# A minibinder against a Helicobacter N-acetyltransferase

The starting design is a 78-residue helical minibinder that sits against a helix and neighbouring strands of UDP-4-amino-4,6-dideoxy-N-acetyl-beta-L-altrosamine N-acetyltransferase from Helicobacter. All structures here are computed, and every effect on binding comes from a calculation rather than an experiment.

Target sequence: MIEFKNFVDLNAVERVLVFAWRNHLHIAPLMKTQTIPLKEHLKFIESLKQDKSKRYFLVIDGDEVLGVVCFVDIKLGISCEFGIYQNPDLRGFGAKLMEAMLQYASEVLKVKILHACAFNHNKKAIALYTKFGFCLTKKDTTMSYFLLEISANTCDTNCKNTESQTAIPNNSAGGGGI

Starting binder sequence: MSLKEKLFKIIDEMAEFLAQYTSKESVEEFVKNYKKKVEKNPEEGKKELLKYIKFYGKHMPGFHRKKAEEFIEEIEKL

Backbone model:
Amino acid sequence: MIEFKNFVDLNAVERVLVFAWRNHLHIAPLMKTQTIPLKEHLKFIESLKQDKSKRYFLVIDGDEVLGVVCFVDIKLGISCEFGIYQNPDLRGFGAKLMEAMLQYASEVLKVKILHACAFNHNKKAIALYTKFGFCLTKKDTTMSYFLLEISANTCDTNCKNTESQTAIPNNSAGGGGI
Amino acid sequence: MSLKEKLFKIIDEMAEFLAQYTSKESVEEFVKNYKKKVEKNPEEGKKELLKYIKFYGKHMPGFHRKKAEEFIEEIEKL
Repeated sequence: MIEFKNFVDLNAVERVLVFAWRNHLHIAPLMKTQTIPLKEHLKFIESLKQDKSKRYFLVIDGDEVLGVVCFVDIKLGISCEFGIYQNPDLRGFGAKLMEAMLQYASEVLKVKILHACAFNHNKKAIALYTKFGFCLTKKDTTMSYFLLEISANTCDTNCKNTESQTAIPNNSAGGGGI
Repeated sequence: MSLKEKLFKIIDEMAEFLAQYTSKESVEEFVKNYKKKVEKNPEEGKKELLKYIKFYGKHMPGFHRKKAEEFIEEIEKL
């Protein structure tokens, strides 16, 4: 059974775990801020207690701690952006994290539109989002941006149009802070 | 020393380690929680502490995993 444990409710060992993962060699380079000092990480978790636009979860499936699922820019019933990262000691759980994320987004947040972004060099995330029907909506020199309409369960092929559309820069994309 | 007293000492050692990587408040909650369990029933408190550290310790990277294994060994000797 999948359990979502909110970062604000983590105990001491779990807090150490997510901090160590956040600065892990294979995770930190995928974050906009790269490594994070302990003091800033603690401030971030404290801020989640009062920030209704963000939810961060440790995801547990029975005997396995699968990774992290987060939601930012939450507009209940409307839209949010999500992020995931897998426990660095595991392989092949990306799809399970995506399924758990989608279930939470649709059933708890009740959103109709999901946004994501990934660094252009993050081929695993891009492939995973594409597999789940996300469509590329924008790409700049650093980032690719994706959208999924949940009620449709698939992204229309028109969402993967070529670069012929004029891109409007979106410099604030990405989940900062985590 | 009694089992309770030995477990209290290990919990305090774990707290010193954890405090380097998380908030003072979360460490104090850890200490309070497990000392309460050990006070109520030392054998059950030992089992619960060990189960908890083994579950999360196996997912810790590098150095943190080594420390978890060291604490597990200390507890298992009791």

The target helix presents a nonpolar face made of Ala12, Val13, Val16, Leu17, Phe19 and Ala20. The binder covers it with Leu18 and Tyr21 from helix 1, Tyr52 and Tyr56 from helix 3, and Met60 from the following loop. Binder Phe55 and His59 reach the target's strand residue Val65, and His59 also hydrogen-bonds to target Trp21 and Asn87.

Each variant is built on and compared with the baseline, the best design so far.

## Leu18 to Met and Tyr56 to Phe

With Leu18 swapped to Met and Tyr56 to Phe, computed binding goes up. The longer, flexible Met18 keeps target Val13 and Val16 and adds Ala12. Phe56 gives up the hydrogen bond to target Glu14 and trades contact with Leu17 for Ile60, while binder Tyr52 takes over bonding to Glu14. Better nonpolar coverage may explain the gain, though neither swap is tested alone. Both enter the baseline.

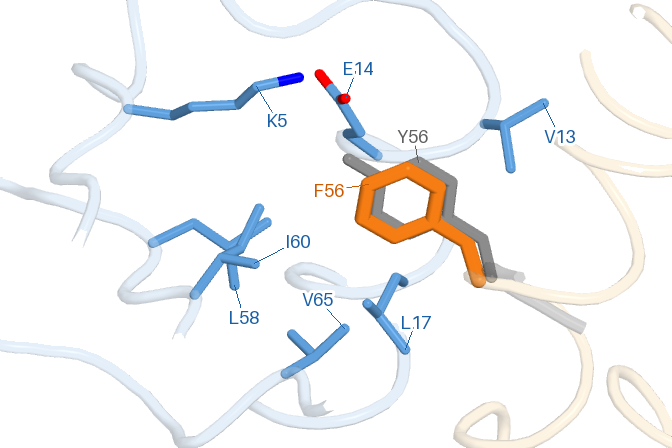
Tyr56 to Phe near target Val13, Glu14, Leu17 and Ile60, with the old side chain gray, the new one orange and target residues blue. These views use one predicted model apiece and draw its polar contacts as dashes; the text follows the consensus of the predictions, so the two can differ.

## Phe55 to Leu and Phe56 to Val

Swapping Phe55 to Leu and Phe56 to Val is predicted to be very harmful, and the binder can no longer be placed reliably. In the baseline, these rings together cover target Val13, Ile60 and Val65. Smaller side chains probably leave that patch underfilled.

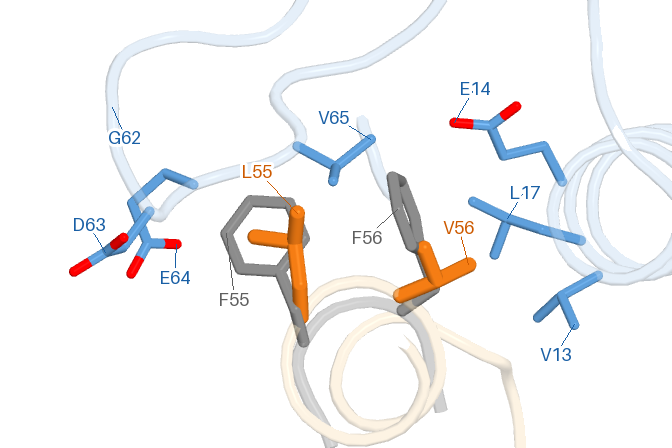
Phe55 to Leu and Phe56 to Val beside target Val13, Glu14, Asp63 and Val65.

## Val27 to Leu and Phe30 to Trp

When Val27 becomes Leu and Phe30 becomes Trp, computed binding drops sharply and the pose turns uncertain. Val27 only grazes target Ala12, while Phe30 rests on Ala12 and Val13. Enlarging both may crowd helix 2 away from the target.

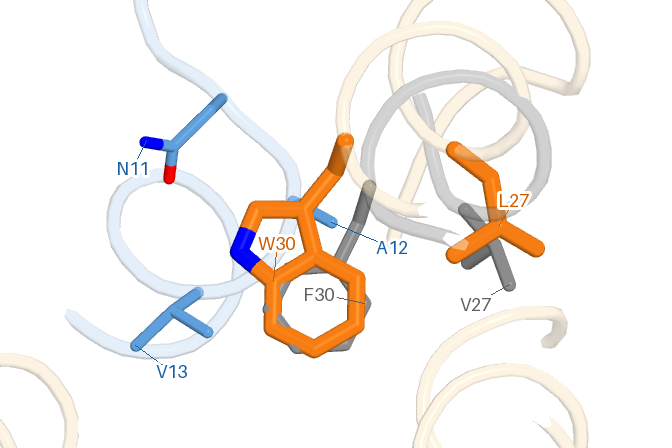
Val27 to Leu and Phe30 to Trp near target Asn11, Ala12 and Val13.

## Ser23 to Thr and Tyr52 to Trp

Ser23 to Thr with Tyr52 to Trp is predicted to do severe harm, leaving no dependable model of the complex. Ser23 touches target Leu42, and Tyr52 hydrogen-bonds to target Asn11 and Glu14. The bulky indole may not fit there, or the branched Thr may disturb its loop.

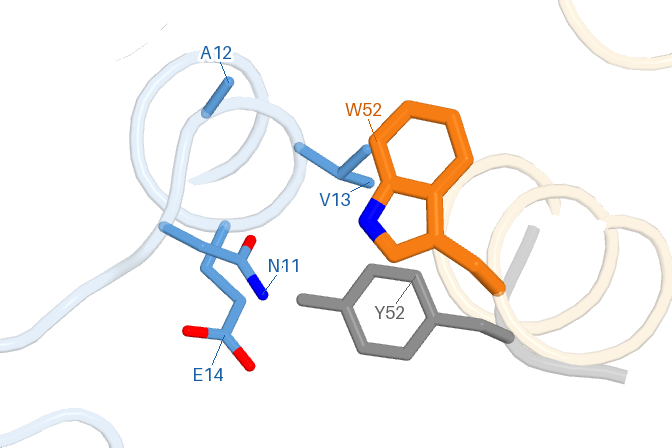
Tyr52 to Trp, overlaid on the earlier design's pose, by target Asn11, Val13 and Glu14.

## Tyr21 to Phe and Ser26 to Asp

Changing Tyr21 to Phe and Ser26 to Asp sends computed binding far down, with no trustworthy placement. Phe keeps the ring that lies against target Val16 and Phe19, whereas Asp puts a charge beside target Ala12. That makes Asp the likelier culprit, but the swaps are not separated.

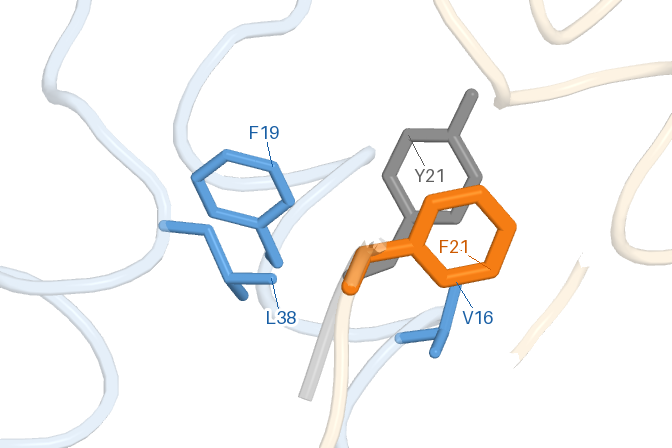
Tyr21 to Phe beside target Val16, Phe19 and Leu38.

## Ser23 to Val and Phe56 to Trp

The pairing of Ser23 to Val and Phe56 to Trp is predicted to be very harmful, and the binder's position is unresolved. Phe56 nestles among target Val13, Glu14, Ile60 and Val65, where Trp may be too large. Val also adds branching to the binder loop near target Leu42.

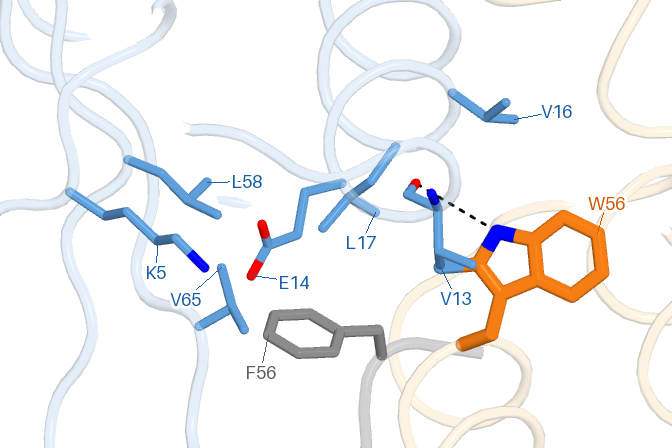
Phe56 to Trp among target Val13, Glu14, Leu17 and Val65.

## Val27 to Asn and Phe30 to Tyr

With Val27 swapped to Asn and Phe30 to Tyr, computed binding falls steeply and no pose is convincing. Both swaps bring polar groups toward target Ala12 and Val13, whose side chains cannot hydrogen-bond. They may also unsettle the binder's own packing.

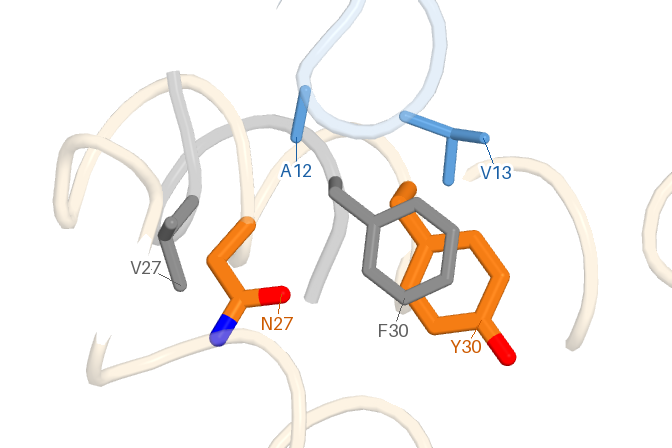
Val27 to Asn and Phe30 to Tyr next to target Ala12 and Val13.

## Met14 to Phe and Met60 to Leu

Replacing Met14 with Phe and Met60 with Leu is predicted to be highly harmful, and the binding mode becomes uncertain. Met60 spans target Val13, Val16 and Leu17, a fit that the shorter, branched Leu may not reproduce. Met14 has no lasting target contact, so Phe there would probably act through the binder's fold.

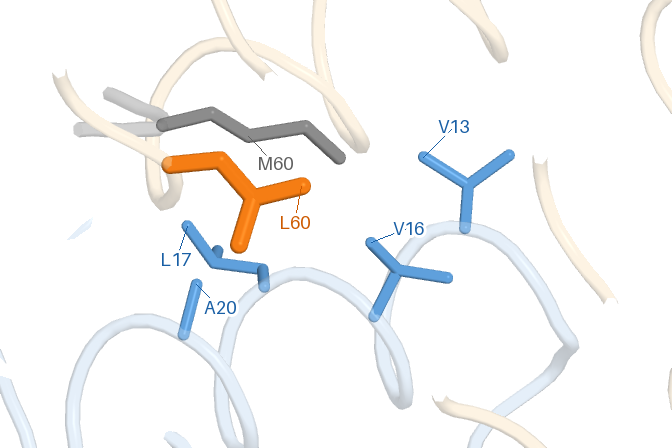
Met60 to Leu, overlaid on the earlier design's pose, by target Val13, Val16, Leu17 and Ala20.

## Tyr52 to Leu and His64 to Ile

Swapping Tyr52 to Leu and His64 to Ile is predicted to be helpful. Leu52 loses the hydrogen bonds to target Asn11 and Glu14 and touches only Val13. Ile64 meets target Val16, where His met Ala20, and binder Phe56 gains target Leu17.

A few other contacts lapse, including the hydrogen bond from binder Lys58 to the backbone of target Asp63. A better match to the nonpolar helix face may outweigh these losses. Both swaps join the baseline.

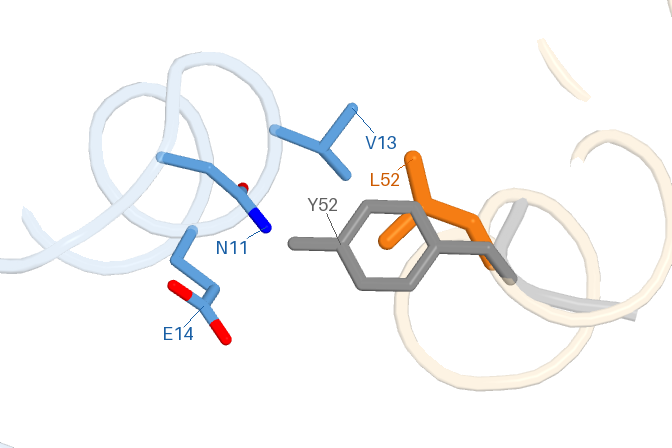
Tyr52 to Leu near target Asn11, Val13 and Glu14.

## Leu52 to Val and Pro61 to Glu

When Leu52 becomes Val and Pro61 becomes Glu, computed binding goes down a long way. Val52 still reaches target Val13. Glu61 leaves target Ala20 and hydrogen-bonds to His24, but its negative charge lands close to target Asp89. Binder Phe55 also loses target Ile60 and Asp63. Repulsion and the loss of proline's rigidity could both contribute.

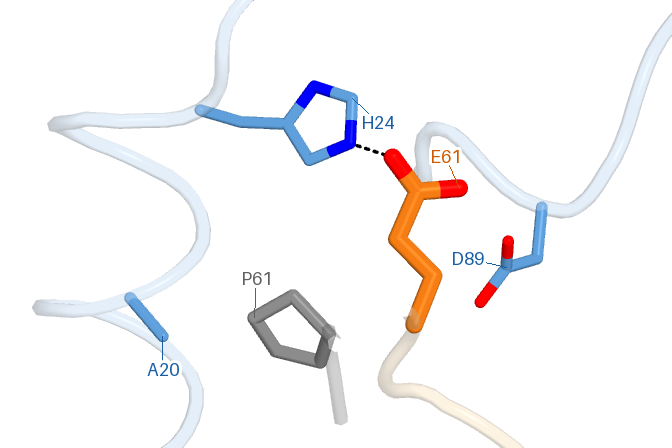
Pro61 to Glu beside target Ala20, His24 and Asp89.

## Lys40 to Ile and Ile64 to Met

Lys40 to Ile together with Ile64 to Met is predicted to be harmful. Binder position 40 makes no steady target contact with either side chain. Met64 shifts from target Val16 to Ala20, and the backbone hydrogen bond between binder His59 and target Trp21 disappears. Ile may seat this end of the binder better.

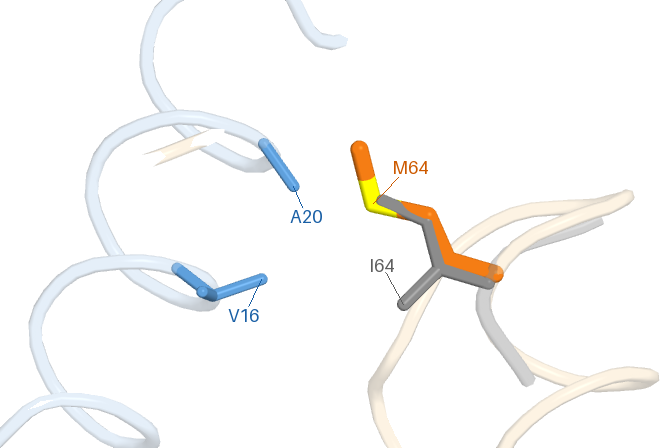
Ile64 to Met near target Val16 and Ala20.

## Ser26 to Ala and Pro61 to Phe

With Ser26 swapped to Ala and Pro61 to Phe, computed binding goes down. Ala26 keeps target Ala12, and Phe61 adds target His24 to its Ala20 contact. However, binder Phe55 loses target Ile60, binder Phe56 loses target Val65, and binder Glu25 nears the like-charged target Glu46. A small shift of the binder may cost more than the new ring gains.

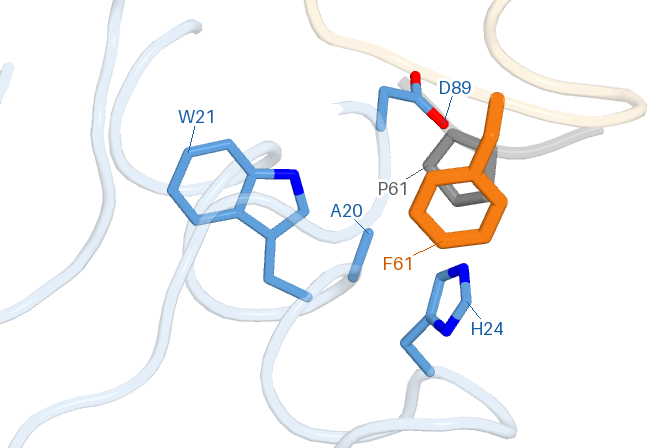
Pro61 to Phe by target Ala20, Trp21, His24 and Asp89.

## Ser26 to Glu and His59 to Asn

Changing Ser26 to Glu and His59 to Asn is predicted to be very harmful. Yet Glu26 gains a salt bridge with target Arg15, and Asn59 preserves the hydrogen bonds to target Trp21 and Asn87. Asn59 packs less against Asn87 and picks up target Leu17, which binder Phe56 loses. These contacts do not explain so large a drop.

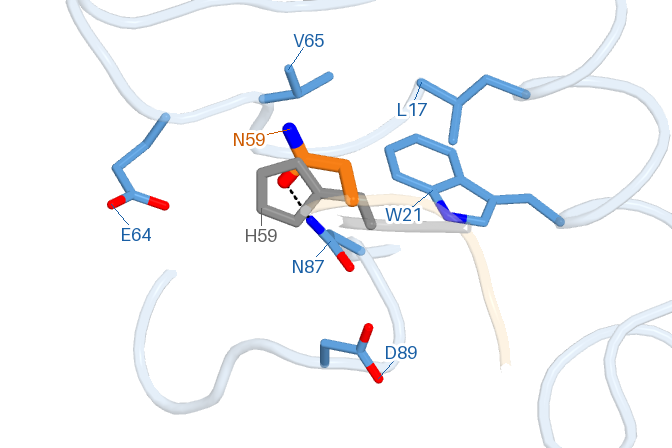
His59 to Asn among target Leu17, Trp21, Val65 and Asn87.

## Pro61 to Asn and Arg65 to Lys

After swapping Pro61 to Asn and Arg65 to Lys, computed binding falls sharply and the pose is in doubt. Arg65 has no persistent target contact, while Pro61 sits against target Ala20. Every variant replacing this proline fares worse, suggesting that it shapes the loop, although each carries a second swap.

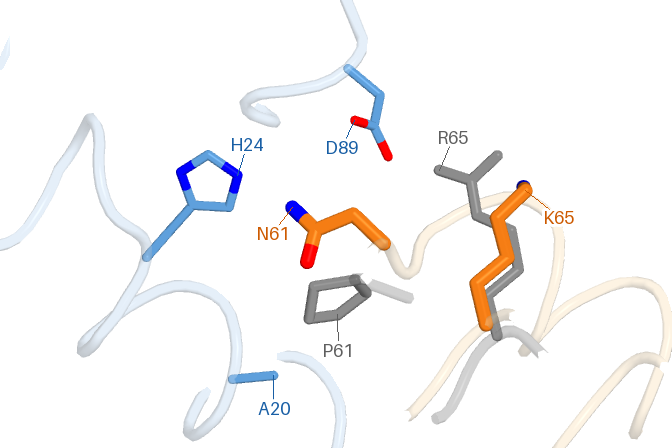
Pro61 to Asn and Arg65 to Lys near target Ala20, His24 and Asp89.

## Phe30 to Arg and Phe55 to Tyr

Phe30 to Arg with Phe55 to Tyr is predicted to do great harm, and no reliable complex emerges. Arg puts a charge where a ring covered target Ala12. Tyr adds a hydroxyl that may find no room around target Ile60, Asp63 and Val65.

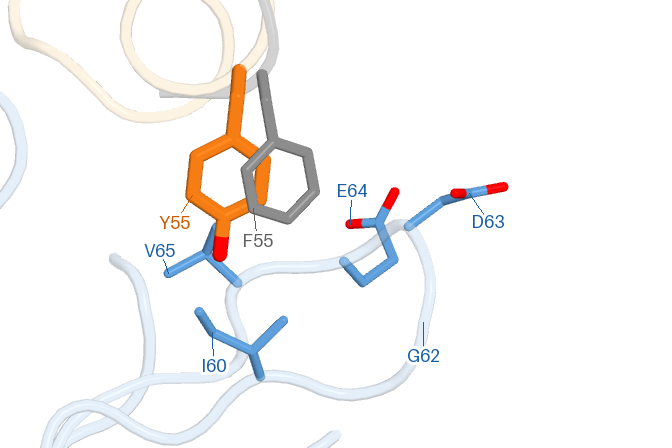
Phe55 to Tyr, overlaid on the earlier design's pose, by target Ile60, Asp63 and Val65.

## Tyr21 to Trp and Phe55 to Leu

When binder Tyr21 becomes Trp and Phe55 becomes Leu, computed binding plunges and the placement is uncertain. Trp may be too broad for the site at target Val16 and Phe19. Leu55 appears for a second time in a poor variant, consistent with a preference for Phe over the target's strands.

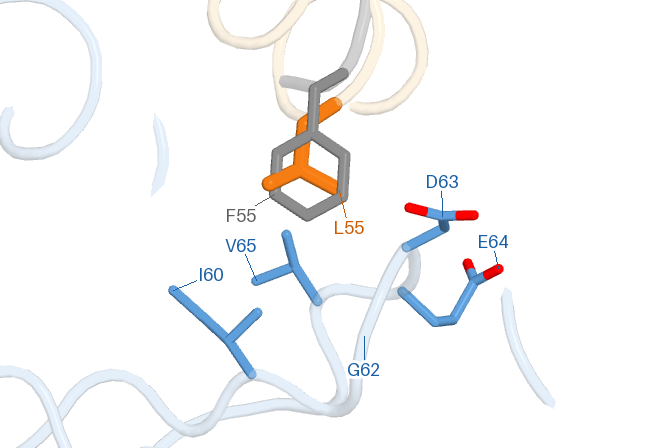
Phe55 to Leu beside target Ile60, Asp63 and Val65.

## Ser26 to Gly and Phe56 to Ile

Swapping Ser26 to Gly and Phe56 to Ile is predicted to be very harmful, with no credible pose. Gly removes the side chain touching target Ala12 and may loosen helix 2. Ile probably cannot bridge from target Val13 and Leu17 to Ile60 and Val65 as the ring does.

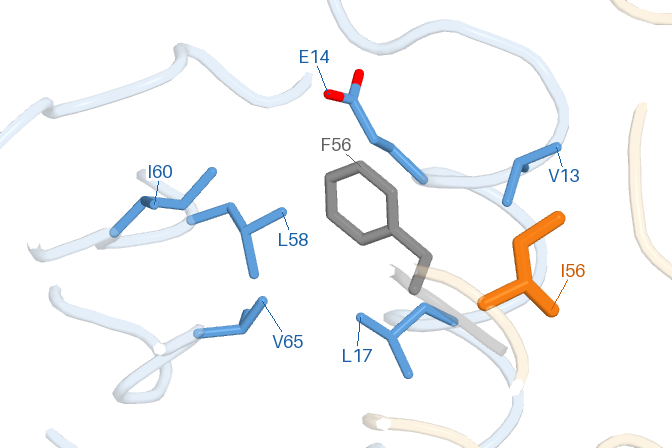
Phe56 to Ile, overlaid on the earlier design's pose, among target Val13, Leu17, Ile60 and Val65.

## Phe56 to Tyr and Lys58 to Arg

With Phe56 swapped to Tyr and Lys58 to Arg, computed binding goes up substantially. Tyr56 keeps the ring's contacts except target Leu17 and hydrogen-bonds to target Lys5 and Glu14. Arg58 trades a salt bridge with target Glu64 for a hydrogen bond to the Asp63 backbone, and binder His59 gains one to target Asp89.

This restores the original Tyr56 in a new setting. With Tyr52 gone, its hydroxyl may be more valuable as a partner for target Glu14, though Arg58 could share the credit. Both swaps are kept.

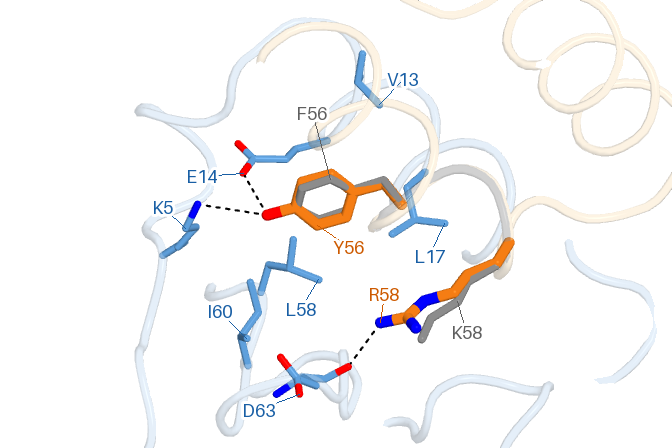
Phe56 to Tyr and Lys58 to Arg near target Lys5, Glu14, Ile60 and Asp63.

## The final design and what the target favors

The last baseline is the best design overall. It differs from the start by Met18, Leu52, Arg58 and Ile64, and it has a confidently modelled interface and much stronger predicted binding.

Final binder sequence: MSLKEKLFKIIDEMAEFMAQYTSKESVEEFVKNYKKKVEKNPEEGKKELLKLIKFYGRHMPGFIRKKAEEFIEEIEKL

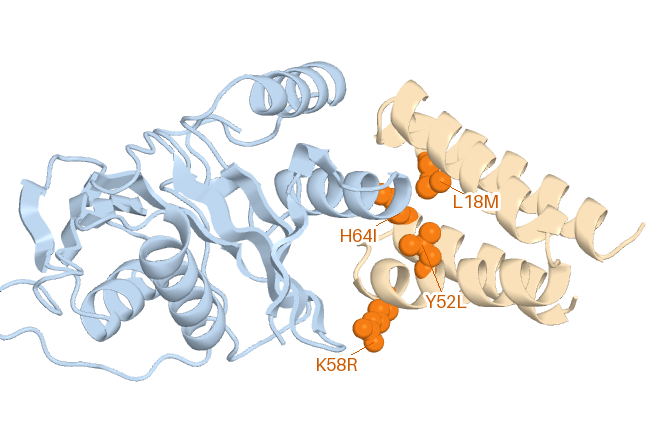
The whole final complex, with the target pale blue, the binder pale orange and side chains that differ from the start as orange spheres.

Because the swaps come in pairs, preferences at single positions remain inferences. The predictions favor nonpolar cover for the target helix around Ala12, Val13 and Val16, supplied by binder Met18, Phe30, Leu52, Met60 and Ile64, with Tyr21 extending to target Phe19. They also favor six-membered rings at binder Phe55 and Tyr56, over target Ile60 and Val65.

Polar groups do best where they have partners: binder Tyr56 with target Lys5 and Glu14, binder Arg58 with the target's Asp63 backbone, and binder His59 with target Trp21, Asn87 and Asp89. Binder Ser23, Ser26 and Pro61 are best left alone.

The predictions disfavor Trp at binder positions 21, 30, 52 and 56, aliphatic replacements at 55 and 56, charges at 26 and 30, and an acidic side chain near target Asp89.